# Variants of a minibinder against a putative pre-16S rRNA nuclease

The target is a putative pre-16S rRNA nuclease from Pseudomonadota.

Target sequence: MATLLGFDYGSHKIGVAVGQTLTQSANPLTTLGNRRGKPDWERIGTLIEEWQPDALVVGHPFEMTDREANNAEPAKRFARQLHGRYHLPVHLIDERLTTRAAWLDLGAEAARDPTRVDAWAAKLILETWLRQ

Starting binder: MKTVEEIRRMSPEEALRLYRRLMRAAKRRGIDLPLIKLFGFAFVADEGKFPSEEILREVVRAINEVLQ

Here is the predicted structure of the unmutated complex.
Amino acid sequence: MATLLGFDYGSHKIGVAVGQTLTQSANPLTTLGNRRGKPDWERIGTLIEEWQPDALVVGHPFEMTDREANNAEPAKRFARQLHGRYHLPVHLIDERLTTRAAWLDLGAEAARDPTRVDAWAAKLILETWLRQ
Amino acid sequence: MKTVEEIRRMSPEEALRLYRRLMRAAKRRGIDLPLIKLFGFAFVADEGKFPSEEILREVVRAINEVLQ
Repeated sequence: MATLLGFDYGSHKIGVAVGQTLTQSANPLTTLGNRRGKPDWERIGTLIEEWQPDALVVGHPFEMTDREANNAEPAKRFARQLHGRYHLPVHLIDERLTTRAAWLDLGAEAARDPTRVDAWAAKLILETWLRQ
Repeated sequence: MKTVEEIRRMSPEEALRLYRRLMRAAKRRGIDLPLIKLFGFAFVADEGKFPSEEILREVVRAINEVLQ
């Protein structure tokens, strides 16, 4: 059984979730700042030390067009930075593999508490990876 | 020593404090780290949900081994 951290990378915010392979489920943890592509590495390091994850997961936008490939590169760079800094396996997952029902649940969570939306997105991303 | 009932009734704050203590001790002693991480995972947002009674009993055993 393994513990993972999942990330919803955005240009202004990074959502974080923790997941477990035994349960094939994830829970939202927190939302981190990302100022002009400068992630909050201090907070990320604290989370990695606290959870001692066995692997990391990063969601990326779908990349069938040049514009979509451009949108995915920041997330892929973030994944490379995670691997280089922490020497953990980092898995990329296409965000479109998350079900339509799960994305509707994200919209409902955004309406209830917009400050939790990024962490909830990270939960959904990580659960998609855990269940495939 | 902790019991199944004590673990099941912990607040998230109590559980997180215990989890941090356990992680430091288990790391040094080489005790079953995955079961301690499962304890922490169960409390992060869903207040002590475990997959089964059997798994909860194994988690409690691992906690008590660390606390000895």

Every structure and binding outcome here comes from computation, and none has been measured.

Variant 1. Does G40W loosen the binder's hold compared with the template, meaning the best design so far and here the starting binder? Prediction: Yes, the modelled hold is greatly reduced, and the edit is dropped. Binder G40, in helix 3, only grazes target W51, and with tryptophan there the binder cannot be placed reliably. Glycine has no side chain, so it probably lets the helix lie close to the target in a space too small for an indole ring.

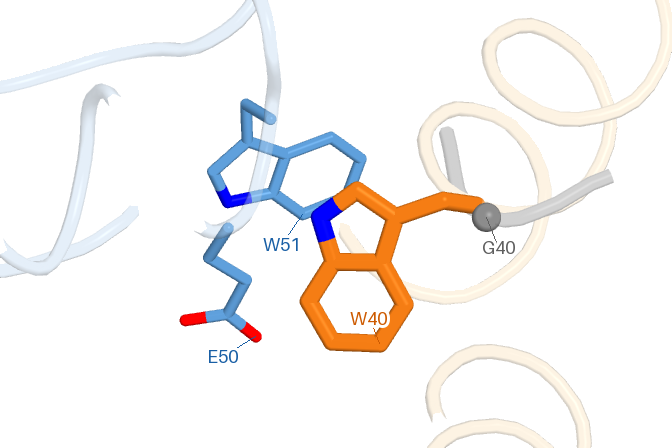
Binder edit G40W is shown with the old residue in gray, the new side chain in orange and target E50 and W51 in blue. Throughout, dashed lines are the polar contacts of just the one model drawn; some don't hold up in repeat predictions, and the text doesn't count them.

Variant 2. Does binding survive L38W and V44L intact? Prediction: No, predicted binding weakens sharply, and neither edit is kept. In the template's helix 3, L38 rests against target M1 and Q20, while V44 fits among target V18, N27, L29 and W51. The variant has no dependable bound arrangement. Both edits add bulk, so crowding is plausible, but neither can be singled out.

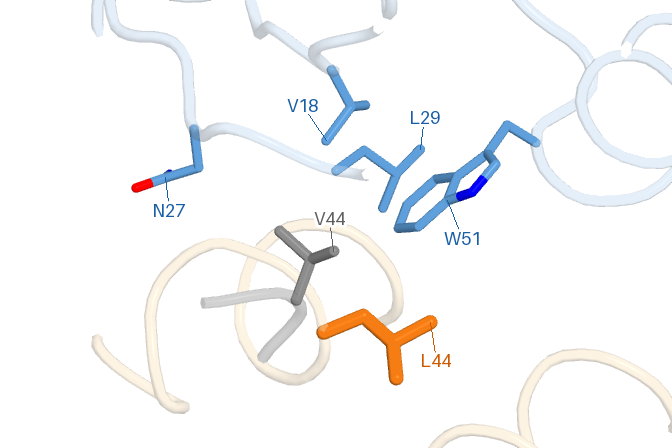
Binder edit V44L appears with target V18, N27, L29 and W51.

Variant 3. We need a binder at least as good as the template. Does L38K clear that bar? Prediction: No, its computed binding falls far short, so leucine stays. Lysine puts a flexible, charged side chain where the binder met target M1 and Q20, and the complex becomes uncertain. The likely cost is losing a nonpolar partner for the target's methionine.

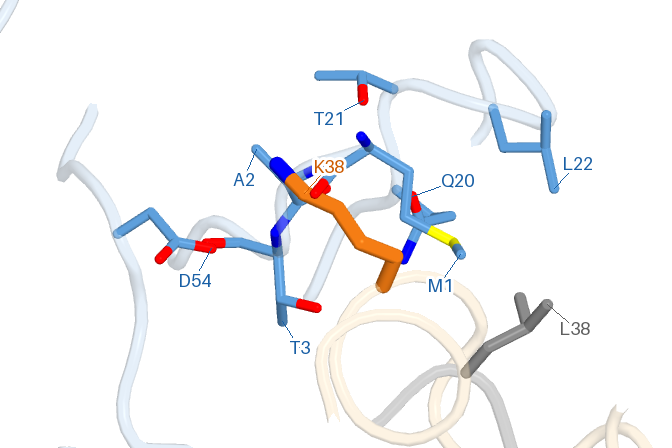
Binder edit L38K is drawn with target residues including M1, Q20 and L22.

Variant 4. Do L38R and F41I together strengthen the binder's hold? Prediction: No, binding is expected to be much weaker, and the template stands. Binder F41, in helix 3, lies across target V18, G19, Q20, S25, A26 and N27. The variant trades that flat ring for a branched side chain and also places a charge near target M1. No trustworthy pose emerges, and either edit could be responsible.

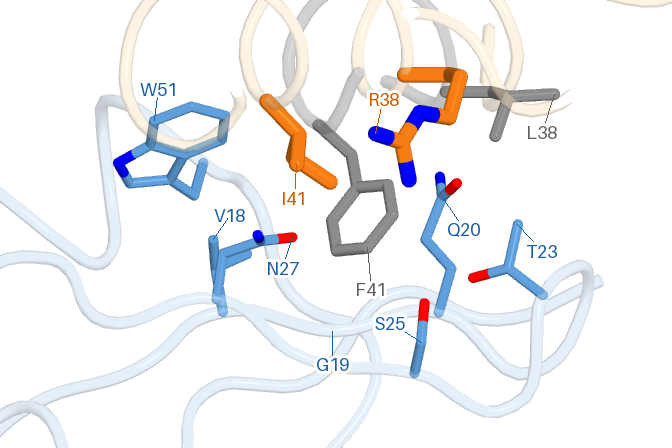
Binder edits F41I and L38R appear with target residues including V18, G19, Q20 and N27.

Variant 5. If we make K37L, do we lose affinity? Prediction: Yes, predicted affinity falls steeply, so lysine is retained. Binder K37, in helix 3, touches target T3 and Q52, hydrogen-bonds to the Q52 backbone and forms a salt bridge with target D54. Leucine can offer nonpolar contact but neither polar interaction, which may be why the variant finds no settled position.

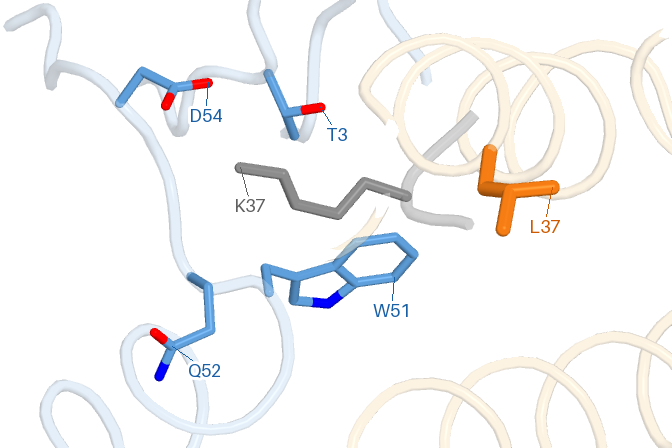
Binder edit K37L is shown near target T3, W51, Q52 and D54.

Variant 6. Does F41L reduce how well the binder holds on? Prediction: Yes, the computed hold is reduced, and phenylalanine stays. Binder L41 still meets target V18, G19 and Q20, and its backbone hydrogen-bonds to target N27. However, the ring's packing against target S25, A26 and N27 is gone. Being hydrophobic seems insufficient here, since the side chain also has a broad patch of strand to cover.

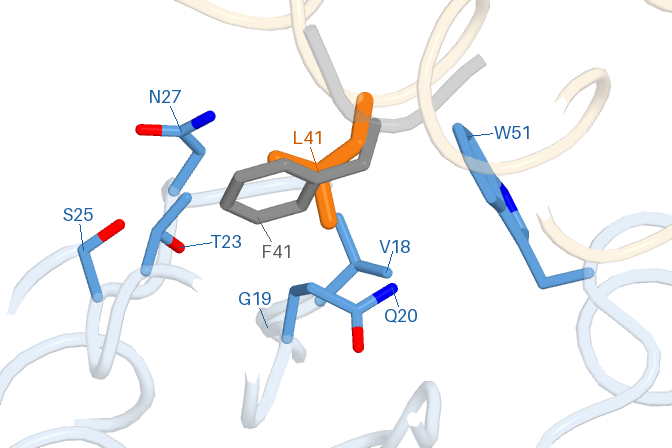
Binder edit F41L is drawn with target residues including V18, G19, Q20, S25 and N27.

Variant 7. Does binding come through P34S intact? Prediction: Yes, and predicted binding improves greatly, making this the new template. Binder position 34, early in helix 3, only brushes target M1 as either proline or serine, so the contacts do not explain the gain. Serine might let the start of the helix settle more favorably than rigid proline does.

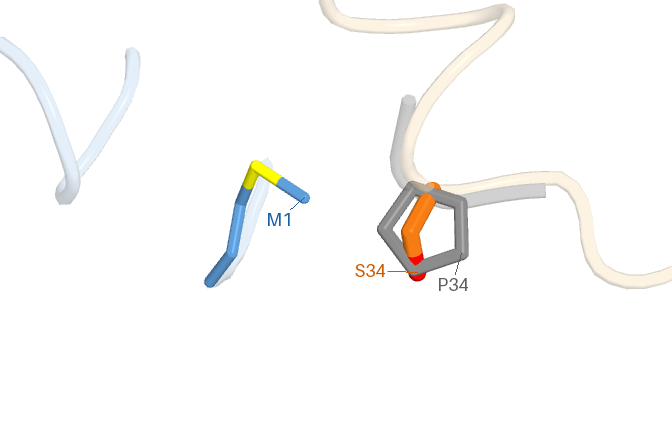
Binder edit P34S appears beside target M1.

Variant 8. Is the L38Y variant at least as good as the template? Prediction: Yes, it roughly matches it in modelled binding, though without a gain the template keeps L38. Binder Y38 retains target Q20 and exchanges target M1 for L22 and T23, while binder F41 loses the contact with T23 that it has in this template. The position can evidently take a larger, uncharged side chain, perhaps because new packing offsets what is lost.

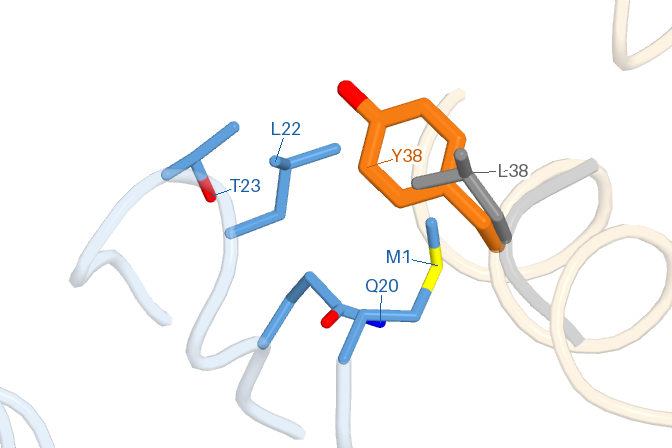
Binder edit L38Y is shown with target M1, Q20, L22 and T23.

Variant 9. Does M23F strengthen the hold on the target? Prediction: No, computed binding gets far weaker, and the edit is discarded. Binder M23, in helix 2, leans on target Q52, whereas the phenylalanine variant cannot be docked with confidence. Methionine is slender and flexible, and it may fit a space that a rigid ring cannot.

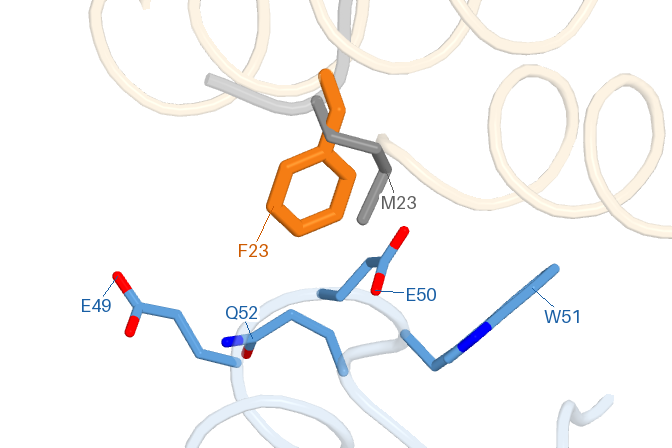
Binder edit M23F is drawn near target E49, E50, W51 and Q52.

Variant 10. If we make R20K and F41Q, do we lose affinity? Prediction: Yes, expected affinity drops heavily, and neither edit carries forward. In helix 2, binder R20 forms a salt bridge with target E50, which K20 scarcely reaches. Binder Q41 lies against target V18, G19 and N27, hydrogen-bonds to target Q20 and the S25 backbone, and bonds to N27 through its own backbone. It lacks the ring's packing on target Q20, T23, S25 and A26. Nearby, binder L38 shifts from target M1 to T23, and binder S34 and A45 pick up target M1 and P28, respectively. The new hydrogen bonds may not repay the loss of an aromatic surface, although the two edits' effects cannot be separated.

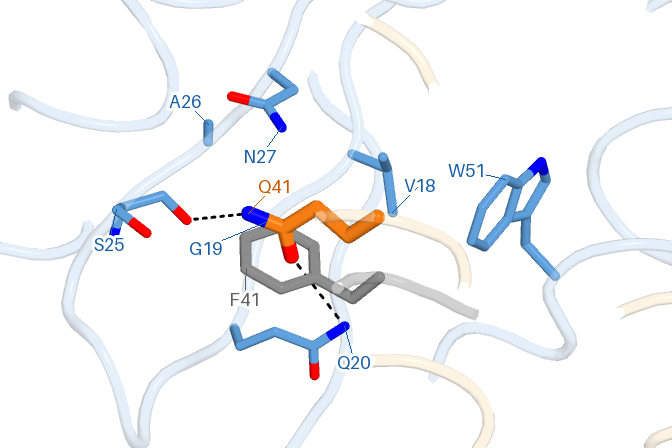
Binder edit F41Q appears with target residues including V18, Q20, S25 and N27.

Variant 11. Does K37E weaken the binder's grip? Prediction: Yes, the predicted grip is much weaker, and the template is unchanged. Glutamate brings a negative charge to where lysine paired with target D54, and it cannot donate the hydrogen bond to the target's Q52 backbone. The binder's placement becomes unreliable, plausibly through these losses together with charge repulsion.

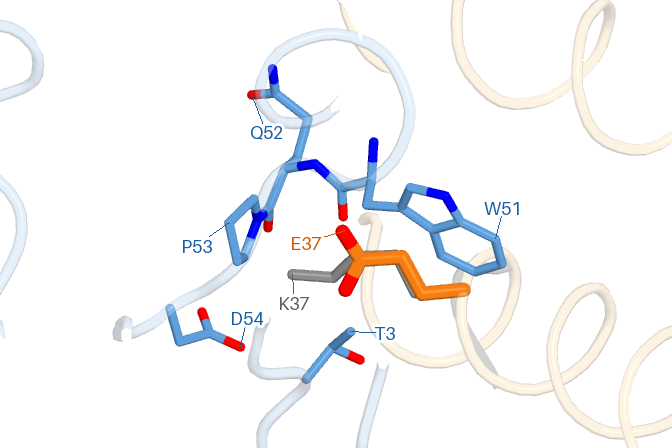
Binder edit K37E is shown with target T3, W51, Q52, P53 and D54.

Variant 12. Does binding survive K37A intact? Prediction: No, modelled binding weakens severely, so K37 stays. Alanine is too short to replace lysine's contacts with target T3, Q52 and D54, and no convincing complex forms. Since it adds neither bulk nor repulsion, the losses with leucine, glutamate and alanine all suggest that lysine's own interactions matter.

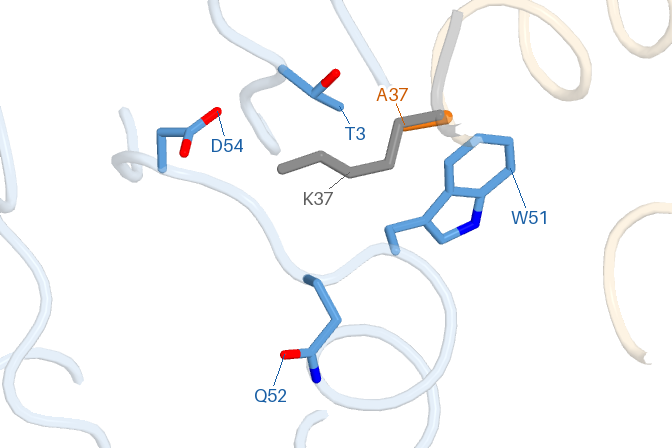
Binder edit K37A is drawn beside target T3, W51, Q52 and D54.

Variant 13. Does a variant with R20H and K27R meet the standard set by the template? Prediction: Yes, it surpasses it in predicted binding, and both helix 2 edits are adopted. Binder H20 rests against target E50 in place of arginine's salt bridge. Binder R27, like the lysine before it, pairs with target E49 and touches target Q52. Arginine's broad charged group may suit that glutamate, but the contacts show no clear source of the gain, and neither edit is tested alone.

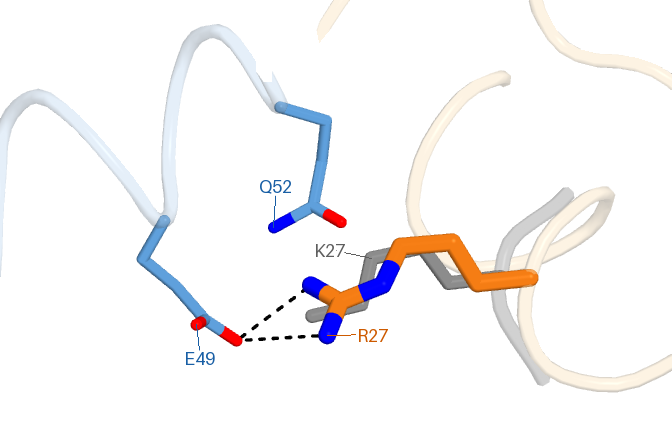
Binder edit K27R appears with target E49 and Q52.

Variant 14. Do F41D and P51N tighten the binder's hold? Prediction: No, binding is computed to be far weaker, and both edits are dropped. In the template, F41 covers target V18, G19, Q20 and A26, and binder loop residue P51 touches target L22. The variant has no well-defined pose. Burying a small, charged aspartate in place of the ring is probably costly, though losing the proline may contribute.

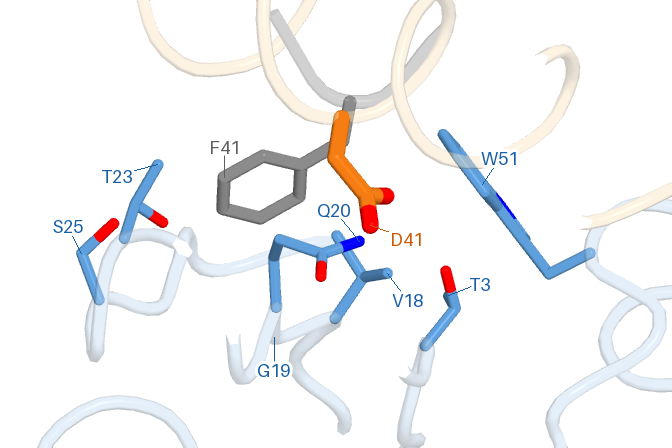
Binder edit F41D is shown with target residues including V18, G19 and Q20.

Variant 15. Does making V44H cost us affinity? Prediction: Yes, predicted affinity falls a long way, so valine remains. Binder V44 here contacts target N27 and W51, with a hydrogen bond from its backbone to N27. Histidine touches both, adds target L29, and hydrogen-bonds to target N27 and the P28 backbone, but binder Y19 loses its packing against W51. The larger, polar ring may disturb the fit around that tryptophan despite its added contacts.

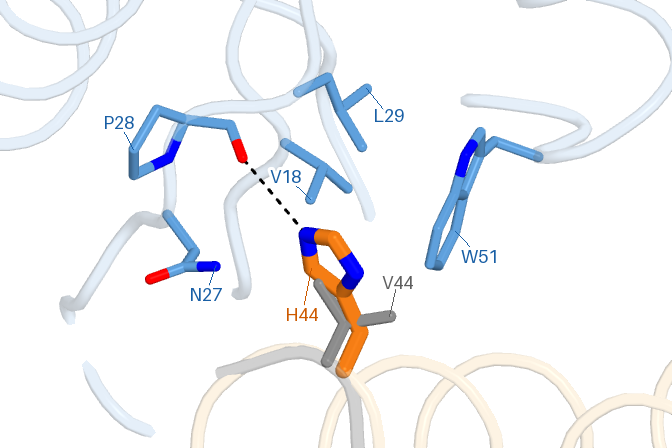
Binder edit V44H is drawn among target V18, N27, P28, L29 and W51.

Variant 16. Does D46G reduce the binder's hold on the target? Prediction: No, the modelled hold becomes firmer, and G46 joins the template. Binder D46, in the loop after helix 3, only skims target T23 and S25, and glycine likewise skims target N27. Elsewhere, binder Y19 gains packing on target E50, and binder F41 gains contact with target S25 and a backbone hydrogen bond to target N27. Binder P51 leaves target L22. The benefit looks indirect, perhaps from a more flexible, uncharged loop letting its neighbors seat better.

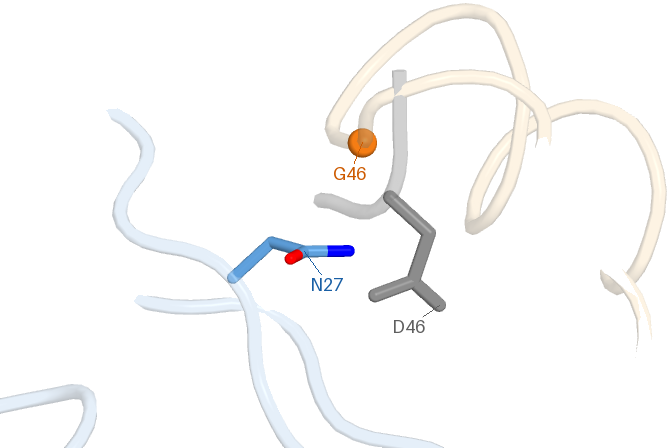
Binder edit D46G appears near target N27.

Variant 17. Is binding preserved after L38S? Prediction: No, it is predicted to weaken greatly, and leucine is kept. Binder S38 hydrogen-bonds to target Q20 but gives up leucine's packing on target M1 and Q20. Binder H20 and F41 also lose their packing on target E50 and T23, respectively. Alongside the tyrosine and lysine results, this suggests that the position needs a sizeable, uncharged, largely nonpolar side chain.

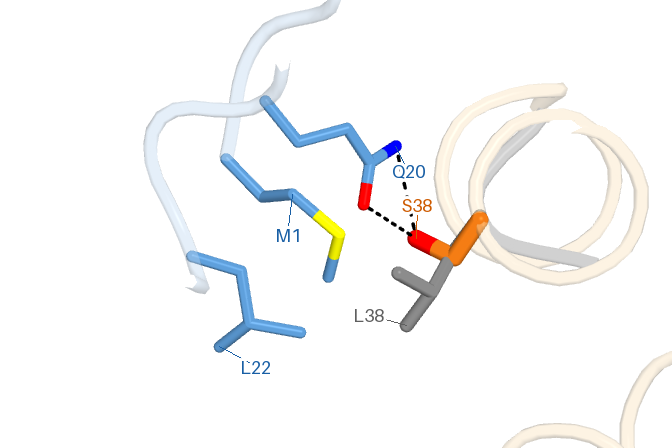
Binder edit L38S is shown with target M1, Q20 and L22.

Variant 18. With the template as the bar, does H20N clear it? Prediction: Yes, computed binding is about equal, and the template keeps H20. The binder's histidine touches and hydrogen-bonds to target E50, whereas asparagine makes no consistent contact with the target. That interaction therefore appears to contribute little.

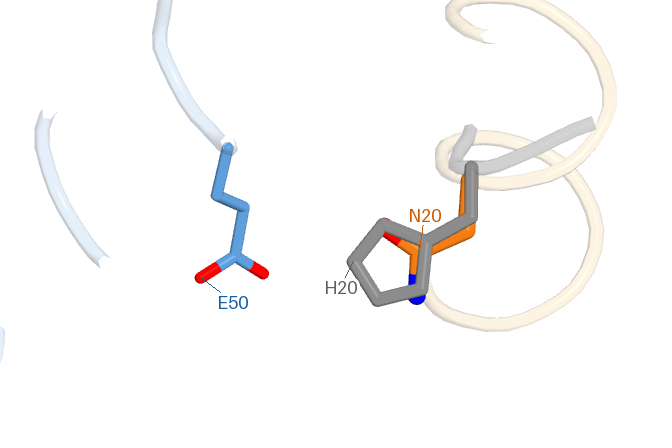
Binder edit H20N is drawn beside target E50.

The best design overall carries P34S, R20H, K27R and D46G. It is predicted to bind far better than the starting binder, and its interface is modelled with confidence.

Final binder: MKTVEEIRRMSPEEALRLYHRLMRAARRRGIDLSLIKLFGFAFVAGEGKFPSEEILREVVRAINEVLQ

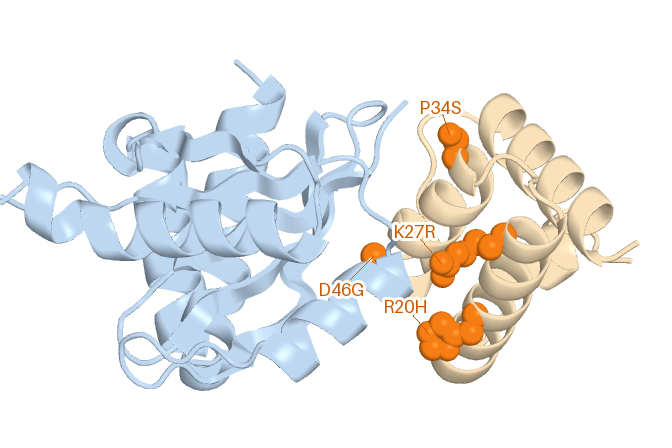
The whole final complex shows the target in pale blue and the binder in pale orange, with side chains that differ from the start as orange spheres.

Against this target, the predictions favor an interface centered on binder helix 3. They call for lysine at 37 to engage target D54 and the Q52 backbone, leucine or tyrosine at 38 to lie against target Q20 and its neighbors, and phenylalanine at 41 to cover the target strands around V18 and A26. They also favor compact residues near target W51, namely glycine at binder position 40 and valine at 44. At the ends of this helix, serine at 34 and glycine at 46 improve predicted binding with little direct contact.

On binder helix 2, the favored design sets Y19, which no variant alters, against target E50 and W51, a flexible M23 against target Q52, and a positive R27 against target E49. Binder position 20 seems more forgiving, accepting histidine or asparagine. The predictions argue against removing the lysine at 37, placing a charged or small polar residue at 38, giving up the ring at 41, or introducing rings at 23, 40 or 44, even where an edit brings new hydrogen bonds.